Substitutions in an antibody against a Pontibacterium (2Fe-2S)-binding protein

The target is a (2Fe-2S)-binding protein from Pontibacterium: MTTSSPETAVNKAPIDKAVCICKKVRTNEFMAKITEHKAFTVDEARDVTGANTGCGACYETVEMLVAKAKAQSIA

The starting antibody Fv and first template, numbered sequentially along each chain: VH: EVQLQQSGAELVKPGASVKLSCTASGFTFRNSFLHWVKQRPEQGLEWIGRIDPANGRTKYDPKFQGKATITADTSSNAAYLQLSSLTSEDTAVYFCARITYSHSYWGQGTLVTVSS VL: DIVLTQSPASLAVSLGQRATISCRASESYDDGDDSLLHWYQQKPGQPPKLLIYRASYLASGIPTRFSGSGSRTDFTLTINPVEADDVATYYCQQLSDKGDAFGGGTKLEIK

Backbone model:
């Protein structure tokens, strides 16, 4: 729920760091796409986002974020 | 614990081919790229290429195009480096490696000696 | 095609002094985030060992006398103070979507 009021309790988005530097995939985009597509395995997340398909160095970050998104979808 | 176990030393004749193996454990093999790196005696490291085990996609340094073929087998958690048309220039130690943002894991290296 | 140029090719440093090794990339792969530039130490008969990842982060188990700095195309590994165990060859590596590259290496000796 986004608001234009300066006095809302909704915080501002943190700096949107890259999940995958080689493919220029940012965390907000990554999380949004895997949640939308219910892509809760690393293979599925790679397919929908392109993360970890370039130099392959972001495996650990991708695995962590996929697990986080999966846990949130169950809660 | 991440481990990369490489096959044993090879003594081969010029003109032959050789296939080296790198067996992985301690991580989900299909999720991480594997690299092959050449090091000739008393020389520096040369990146040969890498493979995405999930789909078999490779990328090579142009110097090794046509010389090296990298493959992977997710059922055995192994990556392979095949070197063709061997010459004395191919005498080297060959490493496999898993390289991430914050860690690198290297096999022990495989010595290939090309001798007549 | 990334070309990494290390300098110097060899370096002799007294125990307790500072060693500085340079790595210059032919082009930048920074995108406003950390550089994918790693530093390695290699001793004879051993595989390379990661010292510094993404230009400036100290790898697990590496002494704080190793540090890295730089961005874009110019990167530096600093060893301060140099100890006898630091006799080795040092390599930089750039990772990219276009492929990887290693620098030519710098041999460190104690004088």
């Amino acid at each position: 729920m986004t608001t234009s009021s300066p006095e809302t309790a909704v915080n501002k988005a943190p700096i949107d760091k890259a999940v995958c530097i080689c493919k220029k995939v940012r965390t907000n985009e990554f999380m949004a796409k895997i949640t939308e597509h219910k892509a809760f395995t690393v293979d599925e997340a790679r397919d929908v986002t392109g993360a970890n398909t370039g130099c392959g160095a972001c495996y650990e970050t991708v695995e962590m974020l996929v697990a986080k998104a999966k846990a949130q979808s169950i809660a | 614990e991440v481990q990369l176990q490489q096959s044993g030393a090879e003594l081969v004749k010029p003109g032959a081919s050789v296939k080296l193996s790198c067996t992985a454990s301690g991580f989900t093999f299909r999720n991480s790229f594997l690299h092959w790196v050449k090091q000739r005696p008393e020389q520096g490291l040369e990146w040969i290429g890498r493979i995405d085990p999930a789909n078999g996609r490779t990328k090579y340094d142009p110097k090794f195009q046509g010389k090296a073929t990298i493959t992977a087998d997710t059922s055995s958690n192994a990556a392979y480096l095949q070197l063709s048309s061997l010459t004395s220039e191919d005498t080297a130690v060959y490493f496999c490696a898993r390289i991430t943002y914050s860690h690198s894991y290297w096999g022990q290296g495989t010595l290939v000696t090309v001798s007549s | 095609d990334i070309v990494l140029t290390q300098s110097p090719a060899s370096l002799a440093v007294s125990l307790g002094q500072r060693a500085t090794i340079s790595c210059r990339a032919s082009e930048s792969y920074d995108d406003g985030d950390d550089s994918l530039l790693h530093w390695y130490q290699q001793k004879p008969g051993q595989p390379p060992k990661l010292l510094i990842y993404r230009a400036s982060y100290l790898a697990s188990g590496i002494p704080t006398r190793f540090s890295g700095s730089g961005s874009r195309t110019d990167f530096t590994l600093t060893i301060n103070p140099v100890e006898a165990d630091d006799v080795a060859t040092y390599y930089c590596q750039q990772l990219s979507d276009k492929g990887d590259a290693f620098g030519g290496g710098t041999k460190l000796e104690i004088k």

All structures here are modeled, and every effect on binding is a prediction, not a measurement.

1. This design changes heavy Asn31 to Asp in CDR-H1, and Ile99 to Thr, Tyr101 to Glu and Ser102 to Ile in CDR-H3. On the target, Asn31 touches Val42, Asn52 and Tyr59; Ile99 grazes Gly56 and Ala57; Tyr101 meets Ile21, Ala57 and Cys58; and Ser102 hydrogen-bonds to Glu60. Predicted binding drops, so the template stays. Glu101 trades target Ile21 for Thr61, Ile102 cannot keep the Glu60 bond, and Asp31 lies near target Asp43, where repulsion may contribute.

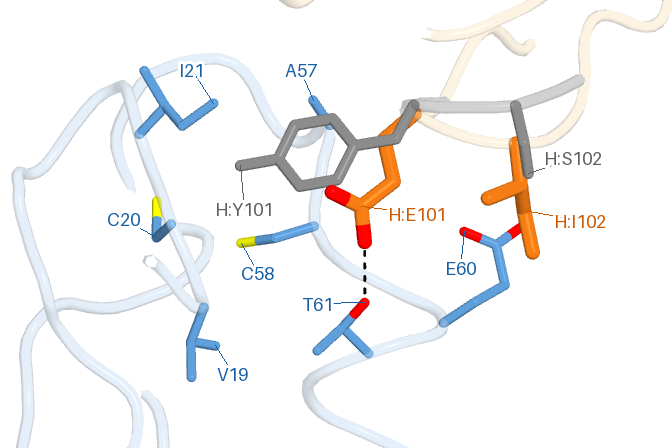
Heavy Tyr101 to Glu and Ser102 to Ile near target Ile21, Glu60 and Thr61, with old side chains gray, new ones orange and target residues blue. Only one of the repeated predictions is pictured each time, with dashes for its possible hydrogen bonds; the description keeps to bonds found in a majority of the models.

2. Heavy Phe33 to Val is paired with light Leu36 to Tyr in CDR-L1. Phe33 covers the target loop from Thr53 to Gly56, and Leu36 rests against target Ile21. The pair may render the binder less potent than the template. Tyr36 keeps Ile21, but the smaller Val33 reaches only Cys55 and Gly56, and light-chain salt bridges to target Lys23 and Arg26 disappear. Either substitution could be responsible.

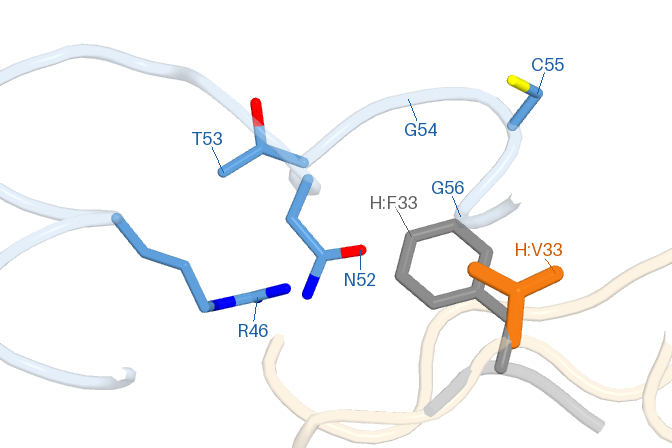
Heavy Phe33 to Val beside target Thr53 through Gly56.

3. Light Ser96 to Arg replaces a CDR-L3 residue that only brushes target Cys22 and Cys55. No effect on affinity is expected, and the template stays. Arginine remains just as peripheral, apparently finding no partner for its charge.

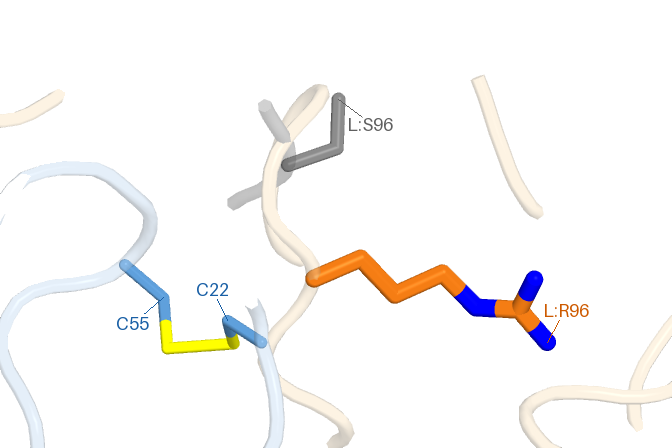
Light Ser96 to Arg near target Cys22 and Cys55.

4. Heavy Ala54 to Lys alters a CDR-H2 residue that scarcely reaches target Asp43 and Arg46. The modeled interaction gains strength, and this design becomes the template. Lys54 forms salt bridges with Asp43 and Asp47 on a target helix, while heavy Asn31 gains a hydrogen bond to Arg46. Attraction to the acids probably outweighs the nearby positive charge of Arg46.

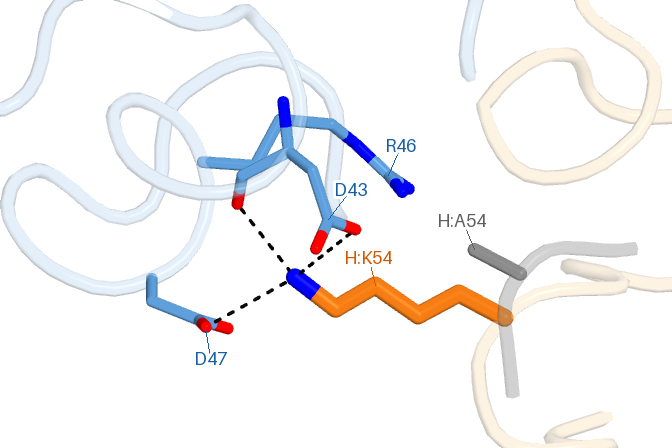
Heavy Ala54 to Lys facing target Asp43, Arg46 and Asp47.

5. Heavy Arg98 to Glu accompanies light Asp34 to Phe. Arg98 lightly touches target Tyr59 and Glu60, and Asp34 grazes target Ile21. Predicted binding drops sharply. Phe34 settles against Ile21, but Glu98 makes no lasting contact, and heavy Asn31 loses target Asp43 and Arg46. Reversing a charge near Glu60 may be costly, though it is not tested alone.

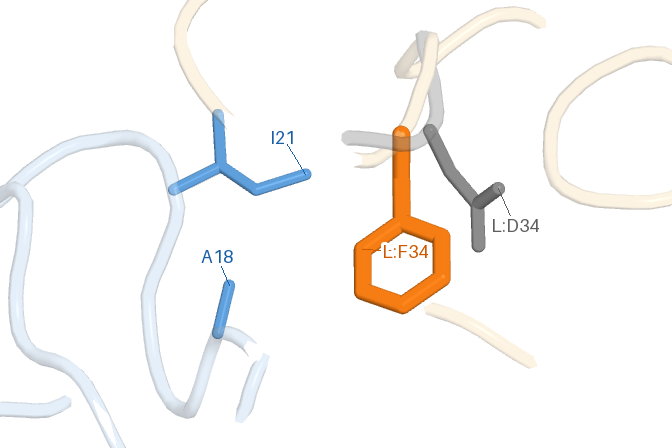
Light Asp34 to Phe near target Ala18 and Ile21.

6. Heavy Lys54 to Asn comes with light Asp34 to Arg. Lys54 bridges target Asp43 and Asp47, while Asp34 sits at the edge of target Ile21. The pair is predicted to make the binder far less potent. Neutral Asn54 hydrogen-bonds to Asp43 but forfeits the salt bridges, a likely cost. Arg34 adds no contact and may share the blame.

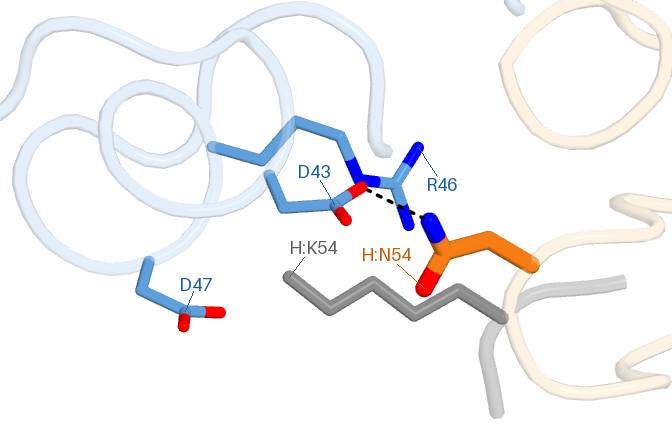
Heavy Lys54 to Asn beside target Asp43, Arg46 and Asp47.

7. Heavy Tyr101 to Glu is now tried alone. The tyrosine hydrogen-bonds to the backbone of target Val19, Ile21 and Ala57 and lies against Cys58. The expected effect on affinity is negligible, so the template stays. Glu101 keeps Ala57 and Cys58 and bonds to target Thr61, perhaps offsetting its lost contacts and its closeness to acidic Glu60. This substitution alone therefore seems not to explain design 1.

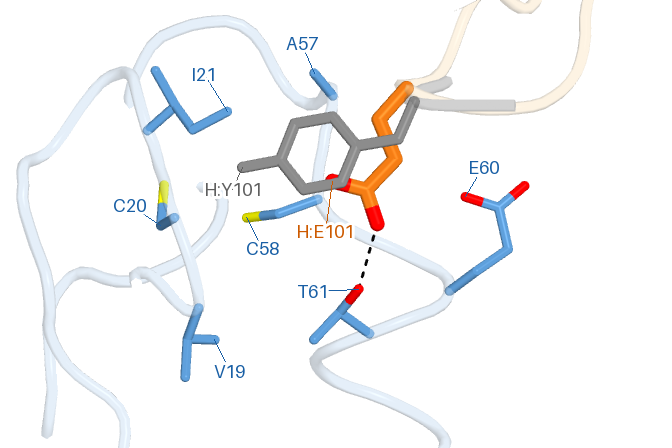
Heavy Tyr101 to Glu among target Ile21, Ala57, Glu60 and Thr61.

8. Heavy Ser102 to Arg joins light Asp97 to Ile. Ser102 hydrogen-bonds to target Glu60; Asp97 touches target Cys22 and pairs with Lys23. The predicted interaction gains strength, and both substitutions enter the template. Ile97 lies against target Gly54, heavy Thr100 picks up Ala57, and Arg102 only skims Glu60. Nonpolar contact may be worth more here than the lost polar bonds, but neither substitution can be credited separately.

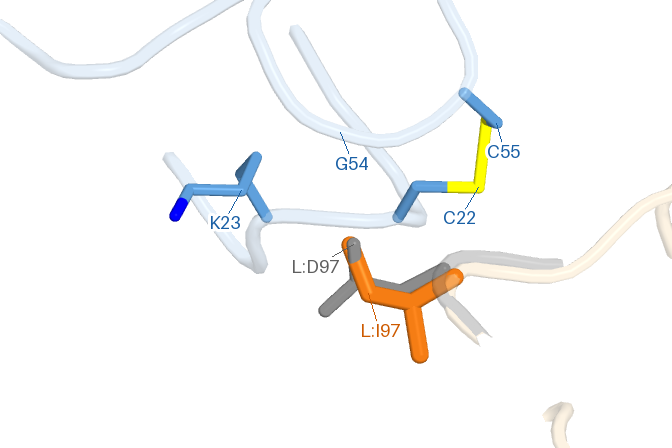
Light Asp97 to Ile near target Cys22, Lys23 and Gly54.

9. This design combines heavy Phe33 to Leu with light Tyr29 to Phe, Leu95 to Lys and Ser96 to Arg. Phe33 spans target Thr53 to Gly56, Tyr29 has no stable contact, and Leu95 and Ser96 graze target Ala57 and the Cys22–Cys55 pair, respectively. Computed binding drops. The new light residues engage little, while Leu33 gives up Thr53 and Gly54. Reduced loop coverage is one possible cause.

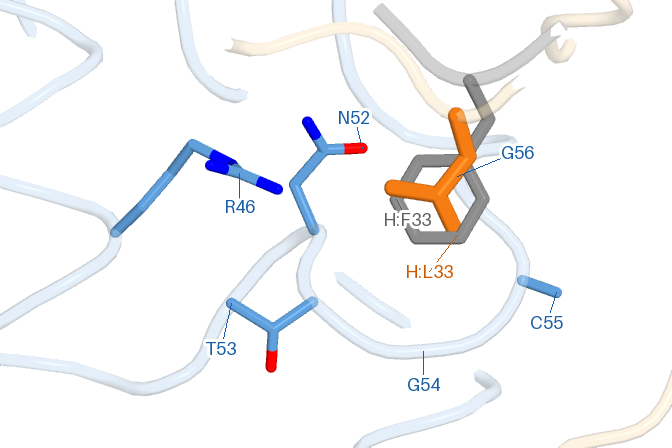
Heavy Phe33 to Leu over target Thr53 through Gly56.

10. Heavy Asp52 to Tyr is combined with light Leu36 to Phe. Asp52 forms a salt bridge with target Arg46, and Leu36 contacts target Ile21. The pair may render the binder far less potent. The variant cannot be placed reliably on the target, so its contacts are unknown; lost charge pairing or crowding by the rings could be involved.

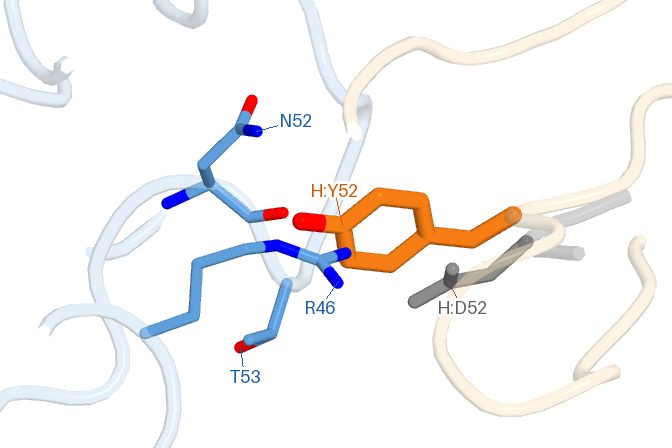
Heavy Asp52 to Tyr, overlaid on the template's pose near target Arg46, Asn52 and Thr53.

11. The substitutions are heavy Thr28 to Lys and Phe33 to Leu, with light Asp31 to Ser and Ile97 to Leu. On the target, Thr28 grazes Tyr59, Phe33 covers Thr53 to Gly56, Asp31 pairs with Lys24, and Ile97 meets Gly54. The predicted effect on affinity is detrimental. Lys28 and Leu97 preserve the old contacts, but Leu33 covers less loop, and light-chain salt bridges to Lys24 and Arg26 vanish. These losses may add up.

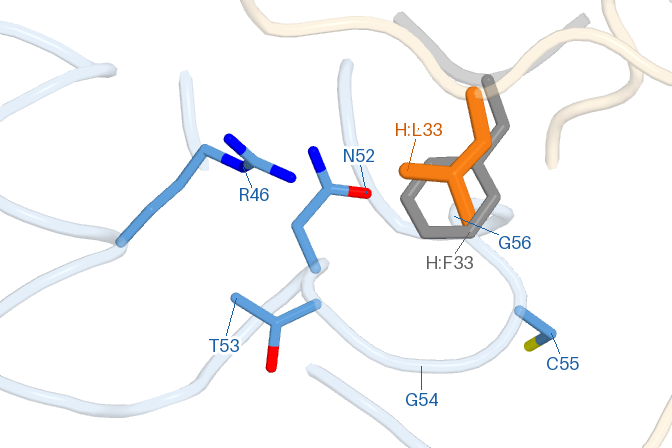
Heavy Phe33 to Leu alongside target Thr53 through Gly56.

12. Heavy Lys54 to Ala restores the starting residue at the position bridging target Asp43 and Asp47. The modeled interaction loses strength against the template. Alanine is too short and uncharged to pair with the acids, and heavy Asn31 loses its bond to target Arg46. This mirrors design 4 and supports a contribution from the lysine itself.

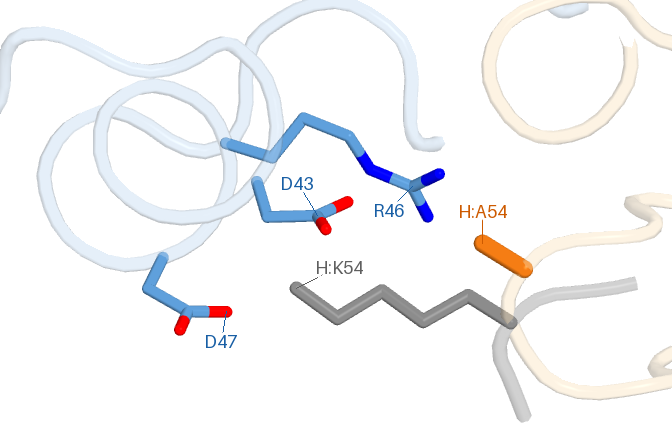
Heavy Lys54 to Ala opposite target Asp43, Arg46 and Asp47.

13. Heavy Phe33 to Glu and Asp52 to Leu replace the residues contacting target Thr53 to Gly56 and Arg46, respectively. Predicted binding drops steeply, and no dependable binding arrangement emerges. As in design 10, the acid facing Arg46 is gone, which suggests that it matters. Putting a charge against the loop may also hurt.

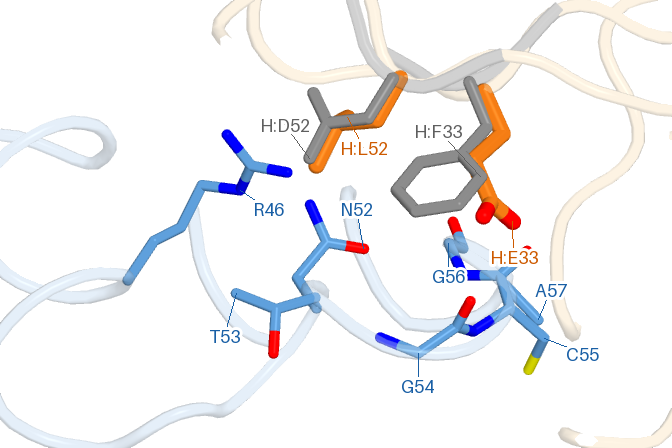
Heavy Phe33 to Glu and Asp52 to Leu, overlaid on the template's pose near target Arg46 and Thr53 through Gly56.

14. Heavy Phe33 to Val is paired with heavy Tyr101 to Leu. Phe33 covers target Thr53 to Gly56; Tyr101 engages target Val19, Ile21, Ala57 and Cys58. The pair is expected to leave the binder about equally potent, and the template stays. Val33 keeps only Cys55 and Gly56, and Leu101 only Ala57 and Cys58, while light Leu36 gains Ala57. The contacts do not fully explain this tolerance, but a smaller residue 33 is evidently not always costly.

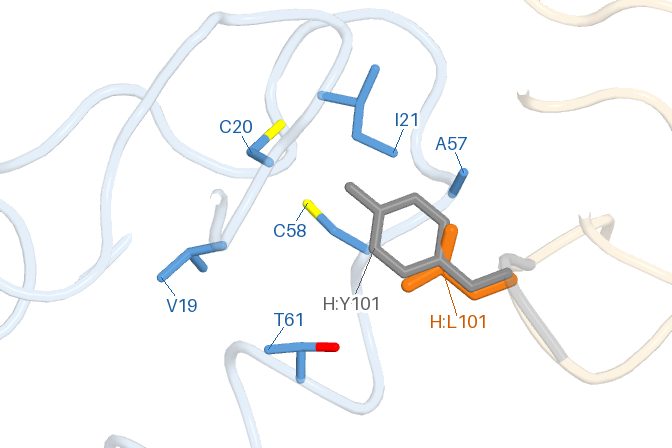
Heavy Tyr101 to Leu near target Ile21, Ala57 and Cys58.

15. This design makes heavy Arg30 to Phe, Leu34 to Met and Tyr101 to Glu, plus light Asp30 to Ala. Arg30 pairs with target Asp43, Tyr101 engages target Val19, Ile21, Ala57 and Cys58, and the other two lack stable target contacts. The predicted effect on affinity is beneficial, and all four enter the template. Phe30 rests against Asp43, Glu101 bonds to target Thr61, and heavy Arg102 and His103 close in on target Glu60. Since Glu101 alone is neutral in design 7, the gain may depend on its companions or on the newer template.

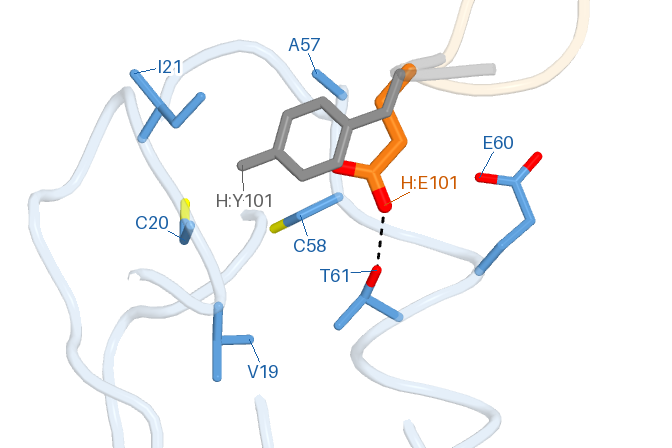
Heavy Tyr101 to Glu beside target Ala57, Cys58, Glu60 and Thr61.

16. Heavy Phe33 to Leu accompanies heavy Thr100 to Lys. Phe33 covers target Thr53 to Gly56, while Thr100 touches target Ala57 and hydrogen-bonds to Glu60. The modeled interaction loses much of the template's strength. Lys100 forms a salt bridge with Glu60 but leaves Ala57, Leu33 covers less loop, and heavy Asn31 loses target Asp43 and Arg46. The new charge pair apparently cannot make up for the poorer fit.

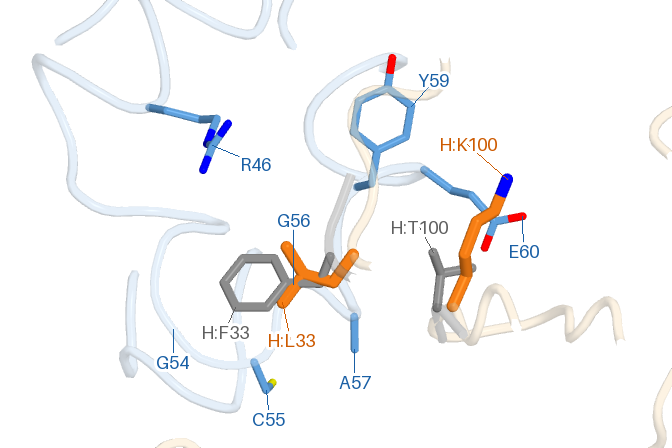
Heavy Phe33 to Leu and Thr100 to Lys near target Gly54 through Ala57 and Glu60.

Design 15 is the best overall, with a confidently modeled interface and predicted binding far stronger than at the start. It carries heavy Phe30, Met34, Lys54, Glu101 and Arg102, and light Ala30 and Ile97: VH: EVQLQQSGAELVKPGASVKLSCTASGFTFFNSFMHWVKQRPEQGLEWIGRIDPKNGRTKYDPKFQGKATITADTSSNAAYLQLSSLTSEDTAVYFCARITERHSYWGQGTLVTVSS VL: DIVLTQSPASLAVSLGQRATISCRASESYADGDDSLLHWYQQKPGQPPKLLIYRASYLASGIPTRFSGSGSRTDFTLTINPVEADDVATYYCQQLSIKGDAFGGGTKLEIK

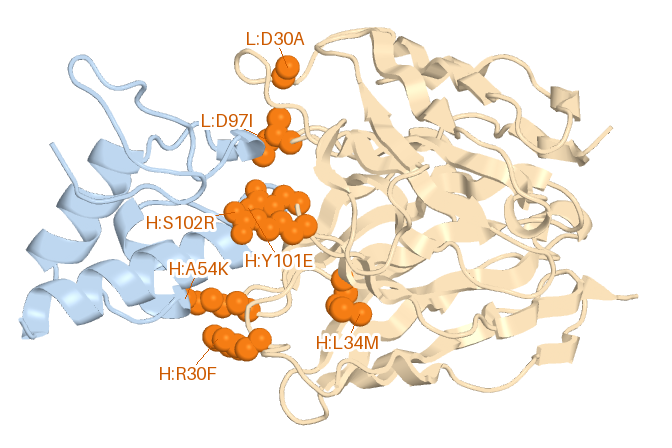
The final complex, with the target pale blue, the binder pale orange and side chains that differ from the start as orange spheres.

The predictions favor complementary charges along the target's Asp43–Asp47 helix. Heavy Lys54, pairing with both acids, has the clearest support. Heavy Asp52 facing Arg46 also seems worth keeping, although it is never changed alone.

Over the target's Thr53–Gly56 loop, they favor heavy Phe33, with valine tolerated in one combination. Nonpolar light Ile97 and Leu36 suit target Gly54 and Ile21, while light Asp31 supplies an acid for target Arg26. Heavy position 101 accepts tyrosine, glutamate or leucine, each retaining the backbone bond to target Ala57, and heavy Thr100 and His103 provide hydrogen bonds to target Glu60.

The predictions argue against removing the charges at heavy 52 and 54. Less certainly, because these come only in combinations, they disfavor acids at heavy 31, 33 or 98, leucine at heavy 33, lysine at heavy 100 and aromatic rings at light 36.